Engineer: A phenylalanine on one of the target's helices sits in the midst of this site, with the binder's first helix lying across it. The target is a eukaryotic protein, Structural maintenance of chromosomes protein 2-2-like, or possibly one domain of it.

The target sequence is MAMFKKAEDKYNNLMSEKDIIENDKSKIKKVIKELDEKKETLNLTWVKVNNDFRSISSTVLPDMMAKLEPPQGCSFLDGLEVWVAFGGVWKLSLSELSGGQRSLEVYIC

The starting design, a two-helix minibinder of 63 residues, is SSERAERMERRVERSTKAHEEALRLIREIVRKYGGEGAEEKFEELARKADASFREFTEAMKEL

The predicted pose of the binder on its target:
Amino acid sequence: MAMFKKAEDKYNNLMSEKDIIENDKSKIKKVIKELDEKKETLNLTWVKVNNDFRSISSTVLPDMMAKLEPPQGCSFLDGLEVWVAFGGVWKLSLSELSGGQRSLEVYIC
Amino acid sequence: SSERAERMERRVERSTKAHEEALRLIREIVRKYGGEGAEEKFEELARKADASFREFTEAMKEL
């Protein structure tokens, strides 16, 4: 009789532990899904930011291109840097006018 | 936790500074070399770019 009671108690404890594990697994799956959705939103907004910089270049400075990209070897999750390229005419004019020629600021990742 | 939040705040601040510096540089170029009306058009587009950049930084904070 004591042997069967002990076995029943062990079984009930194992079933309770199984329920806890299944609940934790479900919670982890929800967190992964939410993280994936947030990463997609970040990617879409990054595309939108770069489209705005392209609009500026094409409208007011046709020989210039500007974009925000992550540092080399990093992802957009690590932050962004500014990249600007000038056409030949704009590069010469910028060099002649700037006493301290400003390279685009690169923030360390 | 609060350490993770502080790291995210620094990343947002760095990105914000880069964005602001890019706009300041472009504004200077537009003032010196832009044709008539270029400054007004630049400021219109810059307001749109600022709004999109805020969307990006808000999305960054969600991670």

Analyst: Every structure and binding effect here is a computed prediction, with no experimental measurement behind it. Each step makes one or more swaps in the binder and is compared with the working design, the best so far.

Engineer: Would Ser15Ala with Ser52His bind the target more weakly than the start, or more strongly?

Analyst: More strongly, by prediction, so this becomes the working design. In the first helix, Ala15 gives up serine's hydrogen bond to the backbone of target Leu80. In the second, His52 keeps the hydrogen bond to target Asp52 and packs against it and target Lys48. Histidine may suit that charged patch, but the swaps share the credit.

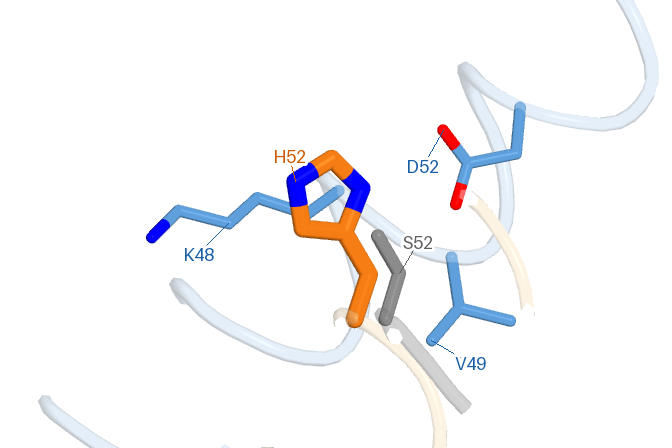
Ser52His beside target Lys48, Val49 and Asp52, with the old side chain gray, the new one orange and target residues blue. Dashes in these pictures mark polar contacts in a single prediction; the discussion ignores those that don't recur across predictions.

Engineer: Could Glu21Arg cost the binder some of its grip?

Analyst: No, the predicted grip stays about as before, and the swap is not kept. Glutamate rests against target Leu104, whereas arginine only grazes target Ser95 and Glu96, so the reversed charge finds no firm partner.

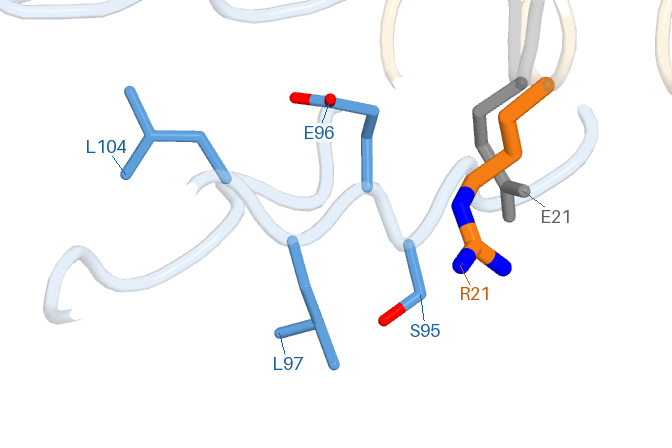
Glu21Arg with target Ser95, Glu96 and Leu104.

Engineer: Does Ala49Asn with His52Arg make the association less stable?

Analyst: Yes, far less stable in the prediction, with no reliable pose. Both original residues lie against target Asp52. Arginine might seem a natural partner for it, but two larger side chains may crowd the spot. Neither can be blamed alone.

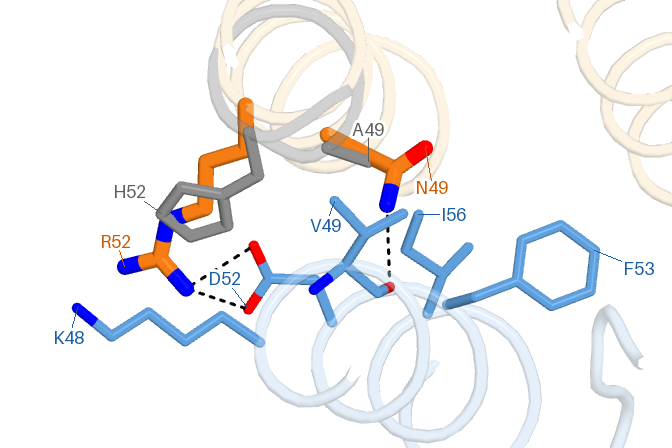
His52Arg and Ala49Asn near target Lys48, Val49 and Asp52.

Engineer: Would Lys41Ala with Phe56Trp bind more weakly or more strongly?

Analyst: More weakly, most likely, and the predicted placement is uncertain. Binder Lys41 normally lies along target Thr59 and Val60, while binder Phe56 nestles among target Leu42, Thr45, Trp46, Val49 and Phe76. Alanine may be too short for the first job, or tryptophan too large for the second.

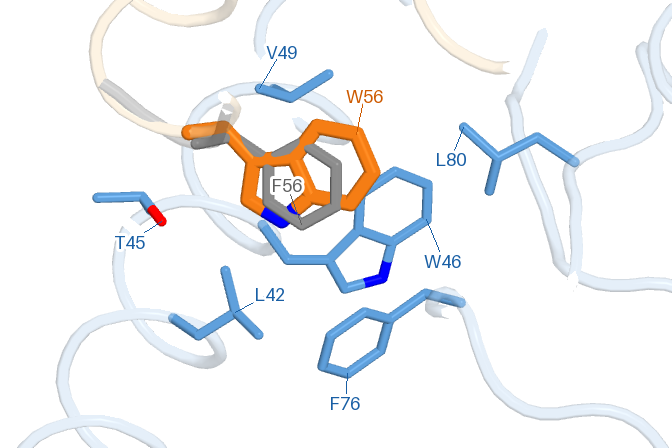
Phe56Trp among target Leu42, Trp46, Val49 and Phe76.

Engineer: Could Ile29Lys loosen the grip?

Analyst: No, the predicted grip tightens, and Lys29 joins the working design. Isoleucine, late in the first helix, touches target Leu61, Met64 and Leu97; lysine meets target Phe86 instead. Its long carbon chain can lie against a ring while its charge stays in water, though the contacts alone don't explain the gain.

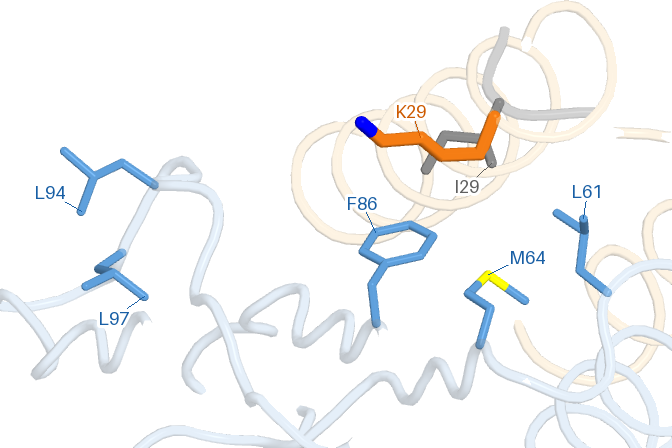
Ile29Lys with target Leu61, Met64, Phe86 and Leu97.

Engineer: Does Phe56Tyr destabilize the association?

Analyst: Yes, the modelled association becomes less stable. Tyrosine keeps target Leu42, Thr45 and Trp46 and reaches target Leu80, but loses target Val49 and Phe76. This largely nonpolar pocket probably accommodates the added hydroxyl poorly.

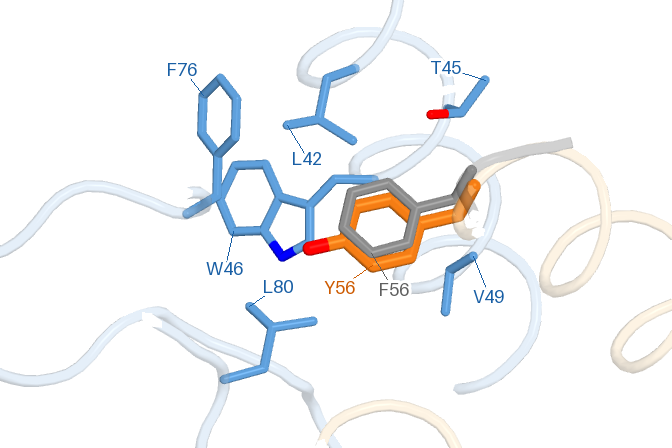
Phe56Tyr with target Trp46, Val49, Phe76 and Leu80.

Engineer: Would Arg11Tyr, Phe53Thr, Phe56Ala and Ala59Met together bind more weakly or more strongly?

Analyst: Far more weakly, as computed, with no dependable pose. The step removes binder Arg11's hydrogen bond to the backbone of target Leu77 and both binder rings that touch target Val49. It also enlarges binder Ala59, which faces target Thr41 and Leu42. Emptying the pocket plausibly hurts, but no swap is isolated.

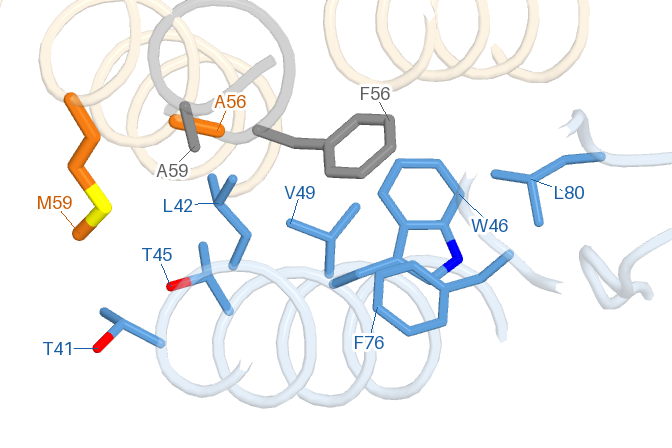
Phe56Ala and Ala59Met with target Thr41, Leu42, Trp46 and Phe76.

Engineer: Could Leu23Tyr cost some grip?

Analyst: No, the expected grip is about the same, so leucine stays. Both residues lie against target Phe53. Tyrosine also reaches target Ile56, but binder Ile26 loses target Ala66 and binder Lys41 loses target Thr59, which may cancel any benefit.

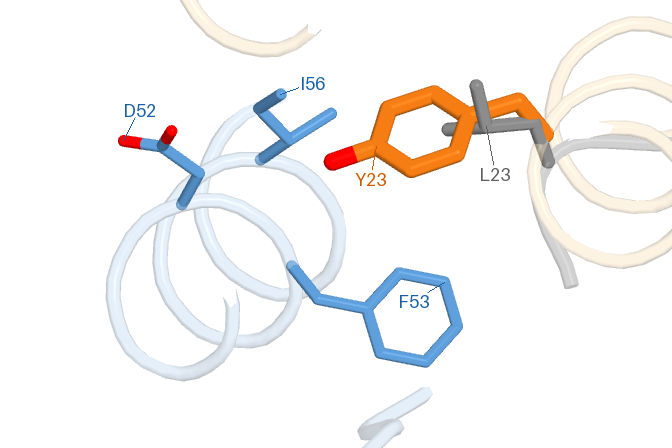
Leu23Tyr beside target Phe53 and Ile56.

Engineer: Does Lys17Arg make the association less stable?

Analyst: No, predicted stability is about the same, and the working design stands. Lysine has no lasting partner, while arginine forms a salt bridge with target Glu96. Exposed charge pairs often add little, since water already satisfies both sides.

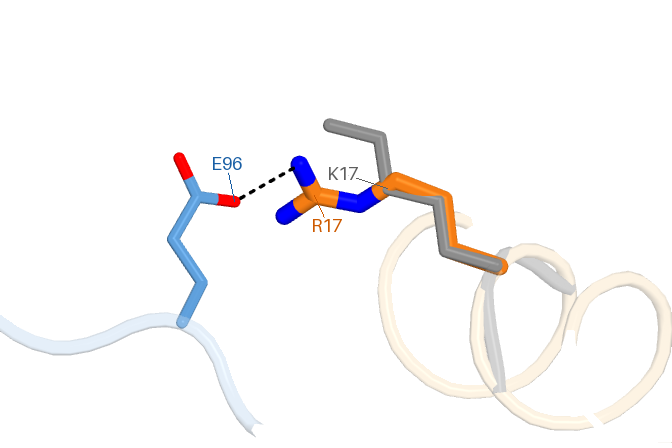
Lys17Arg with target Glu96.

Engineer: Would Arg14Thr, Lys29Ile, Lys48Tyr and His52Asp together bind more weakly or more strongly?

Analyst: More weakly, the prediction says. Binder Thr14 picks up target Val106 and Ile108, and binder Tyr48 only brushes target Asp52, as lysine does. Restoring Ile29 trades target Phe86 for Leu61 and Met64, undoing an earlier gain. The binder's new aspartate also puts a negative charge beside target Asp52, so repulsion may contribute.

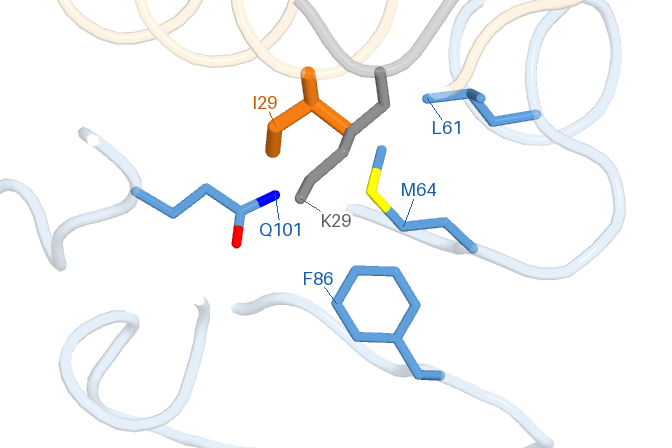
Lys29Ile with target Leu61, Met64 and Phe86.

Engineer: Could Met60Phe cost some grip?

Analyst: Yes, the modelled grip loosens. Near the end of the second helix, both side chains touch target Leu42 and Leu77, so the contacts offer no explanation. Flexible methionine may simply fit better than a rigid ring.

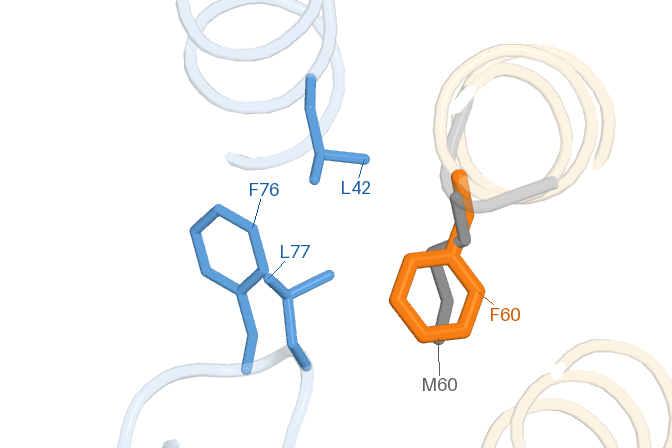
Met60Phe with target Leu42, Phe76 and Leu77.

Engineer: Does His52Trp make the association less stable?

Analyst: Yes, the computed association is far less stable, and no trustworthy pose emerges. Histidine fits against target Lys48 and hydrogen-bonds to target Asp52. Tryptophan can donate a hydrogen bond too, but is probably too bulky here.

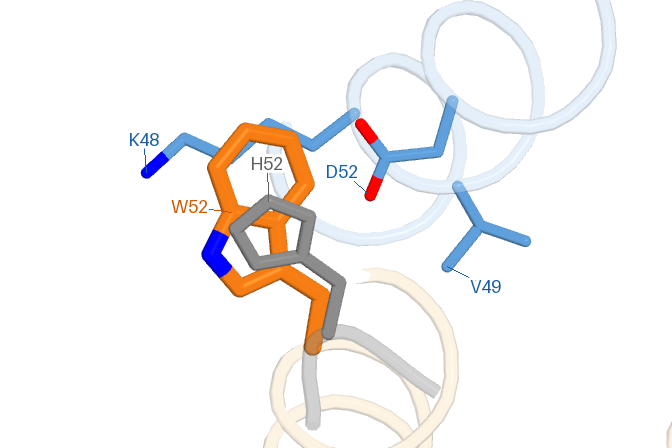
His52Trp near target Lys48, Val49 and Asp52.

Engineer: Would Leu63Gln bind more weakly or more strongly?

Analyst: Probably neither; the predictions are roughly equal, and leucine remains. At the binder's tail, leucine leans on target Lys38 and Leu77. Glutamine touches target Leu42 and hydrogen-bonds to the backbone of target Lys38, while binder Glu62 trades its hydrogen bond to that lysine for a salt bridge. This end seems to accept either chemistry.

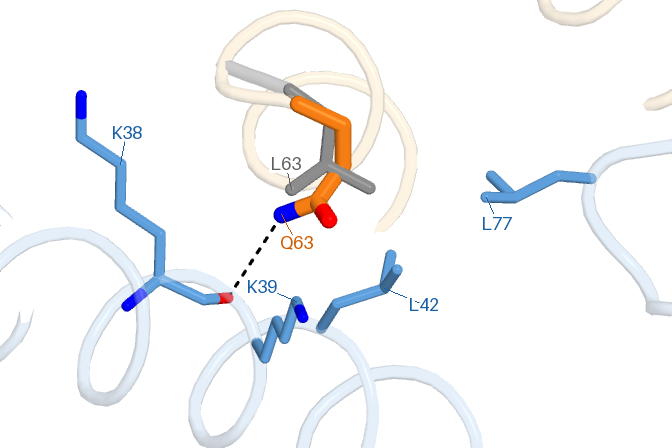
Leu63Gln with target Lys38, Leu42 and Leu77.

Engineer: Could Glu21Arg with Ile26Met loosen the grip?

Analyst: No, the predicted grip holds about level, and neither is adopted at this step. Binder position 21 moves from touching target Val82 to hydrogen-bonding with target Ser95. Binder Met26 keeps isoleucine's contacts with target Phe53, Ile56, Met64 and Ala66 and adds target Leu61, without a clear payoff.

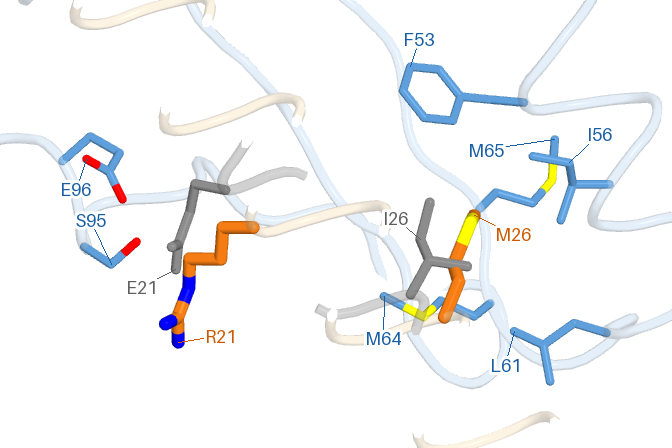
Ile26Met and Glu21Arg with target Phe53, Leu61, Met64 and Ser95.

Engineer: Does Arg14Trp with Ala49Tyr destabilize the association?

Analyst: Yes, it is predicted to become less stable. Binder Trp14 finds no steady partner where arginine skims target Leu77 and Asp78. Binder Tyr49 spreads beyond target Asp52 to Val49, Phe53 and Ile56, yet binder Ile26, Lys29 and Glu55 lose contacts. The ring may wedge the partners apart, though it isn't tested alone.

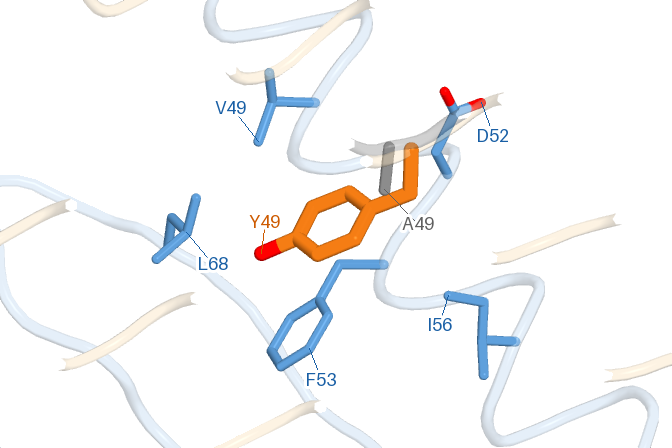
Ala49Tyr with target Val49, Asp52, Phe53 and Ile56.

Engineer: Would Leu25Ile bind more weakly or more strongly?

Analyst: Probably neither, as modelled, so it is left out. Leucine only skirts target Val82, Val84 and Ser93. Isoleucine settles against target Val84, but binder Lys29 leaves target Phe86, perhaps an even trade.

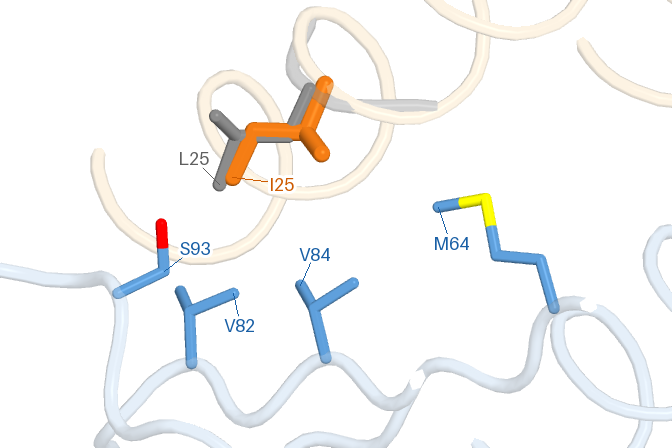
Leu25Ile with target Val82, Val84 and Ser93.

Engineer: Could Lys17Arg, Glu21Arg, Ile26Met and Tyr33Lys together cost some grip?

Analyst: No, the predicted grip tightens, and all four enter the working design. Binder Arg21 keeps target Val82 and now hydrogen-bonds to target Ser93 and the backbone of both Ser93 and Leu94. Binder Met26 again adds target Leu61. Binder Arg17 and Lys33 have no steady partners, and the old Tyr33 hardly reaches target Leu61. Only Tyr33Lys is new, but it is never tried alone, so the gain belongs to the combination.

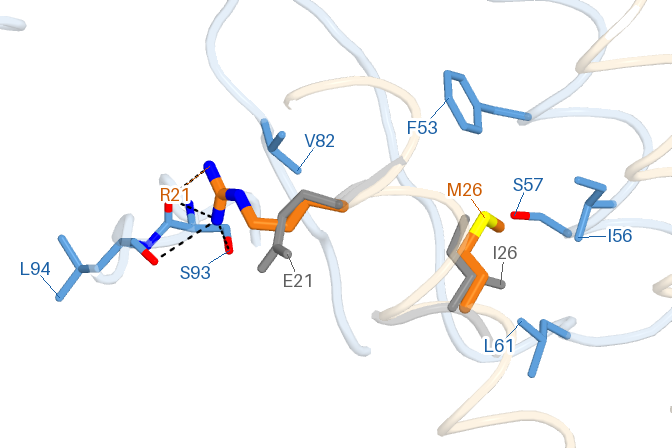
Ile26Met and Glu21Arg with target Phe53, Leu61, Val82, Ser93 and Leu94.

Engineer: Does Ala18Tyr, Met26Leu, Lys41Thr and Lys48Arg, as a set, make the association less stable?

Analyst: Yes, far less stable by prediction, and the binder shifts position. Binder Tyr18 leaves alanine's place against target Leu80 for target Ser103, Leu104 and Tyr107. Binder Leu26 retains only target Phe53, binder Thr41 loses target Thr59, and position 48 still just grazes target Asp52. Binder Arg11 also lets go of target Leu77 and Asp78. The large ring may displace the first helix, but the cause isn't isolated.

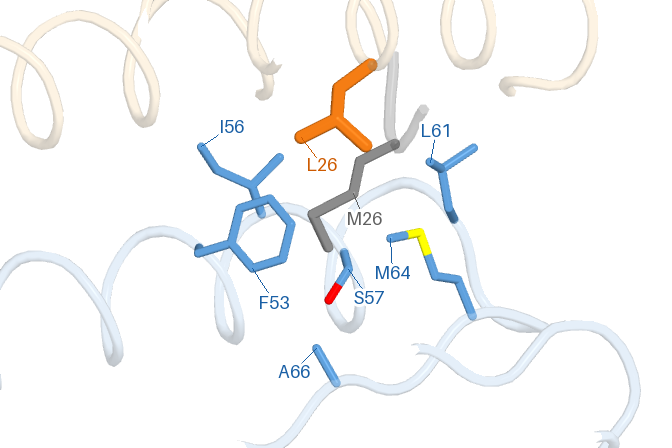
Met26Leu with target Phe53, Ile56, Leu61, Met64 and Ala66.

Engineer: On this working design, would Met60Phe bind more weakly or more strongly?

Analyst: More weakly again, according to the prediction. The ring adds target Leu80 to Leu42 and Leu77, but binder Arg11 loses its packing against target Leu77 and its salt bridge to target Asp78. The two attempts suggest methionine fits better.

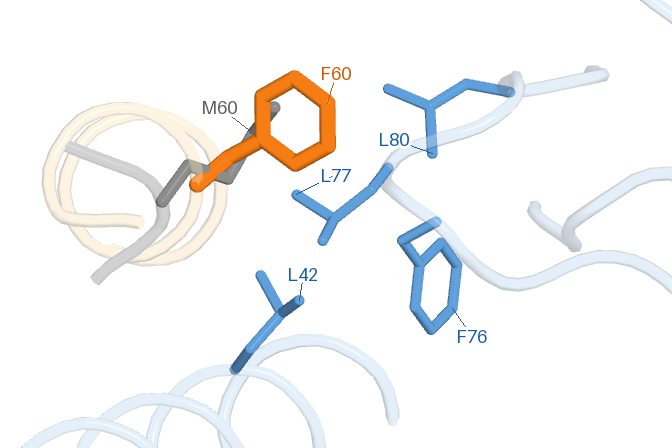
Met60Phe with target Leu42, Leu77 and Leu80.

Engineer: Which design comes out best overall?

Analyst: The one carrying Ser15Ala, Lys17Arg, Glu21Arg, Ile26Met, Ile29Lys, Tyr33Lys and Ser52His. It is predicted to bind far better than the start, with a confidently modelled interface.

Its sequence is SSERAERMERRVERATRAHERALRLMREKVRKKGGEGAEEKFEELARKADAHFREFTEAMKEL

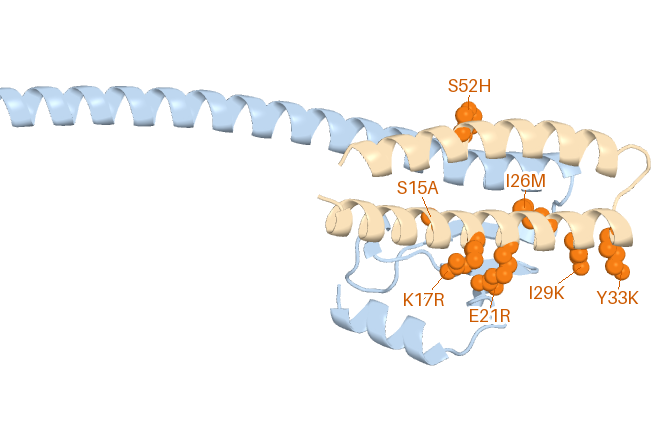
The whole final complex, with the target pale blue, the binder pale orange and the side chains that differ from the start as orange spheres.

Engineer: So what does this target want from a binder?

Analyst: The predictions favor closely fitted nonpolar packing with polar contacts around it. On the binder's second helix, that means phenylalanine at 56, in the pocket by target Trp46 and Phe76, and methionine at 60, against target Leu42 and Leu77. Position 52 does well with histidine hydrogen-bonding to target Asp52.

On the first helix, binder His19, Ala22, Leu23 and Met26 cover target Phe53, and lysine is favored over isoleucine at 29, near target Phe86. Binder Arg11 holds target Leu77 and Asp78. Arg21 engages the target's Ser93 loop, though it is favored only in combination.

The swaps to avoid are tyrosine at 56, phenylalanine at 60 and tryptophan at 52. Larger residues at 18, 49 and 59, and arginine or aspartate at 52, are suspect too, on evidence from combined swaps only. An extra contact or salt bridge often brings no predicted gain, especially when contacts elsewhere give way.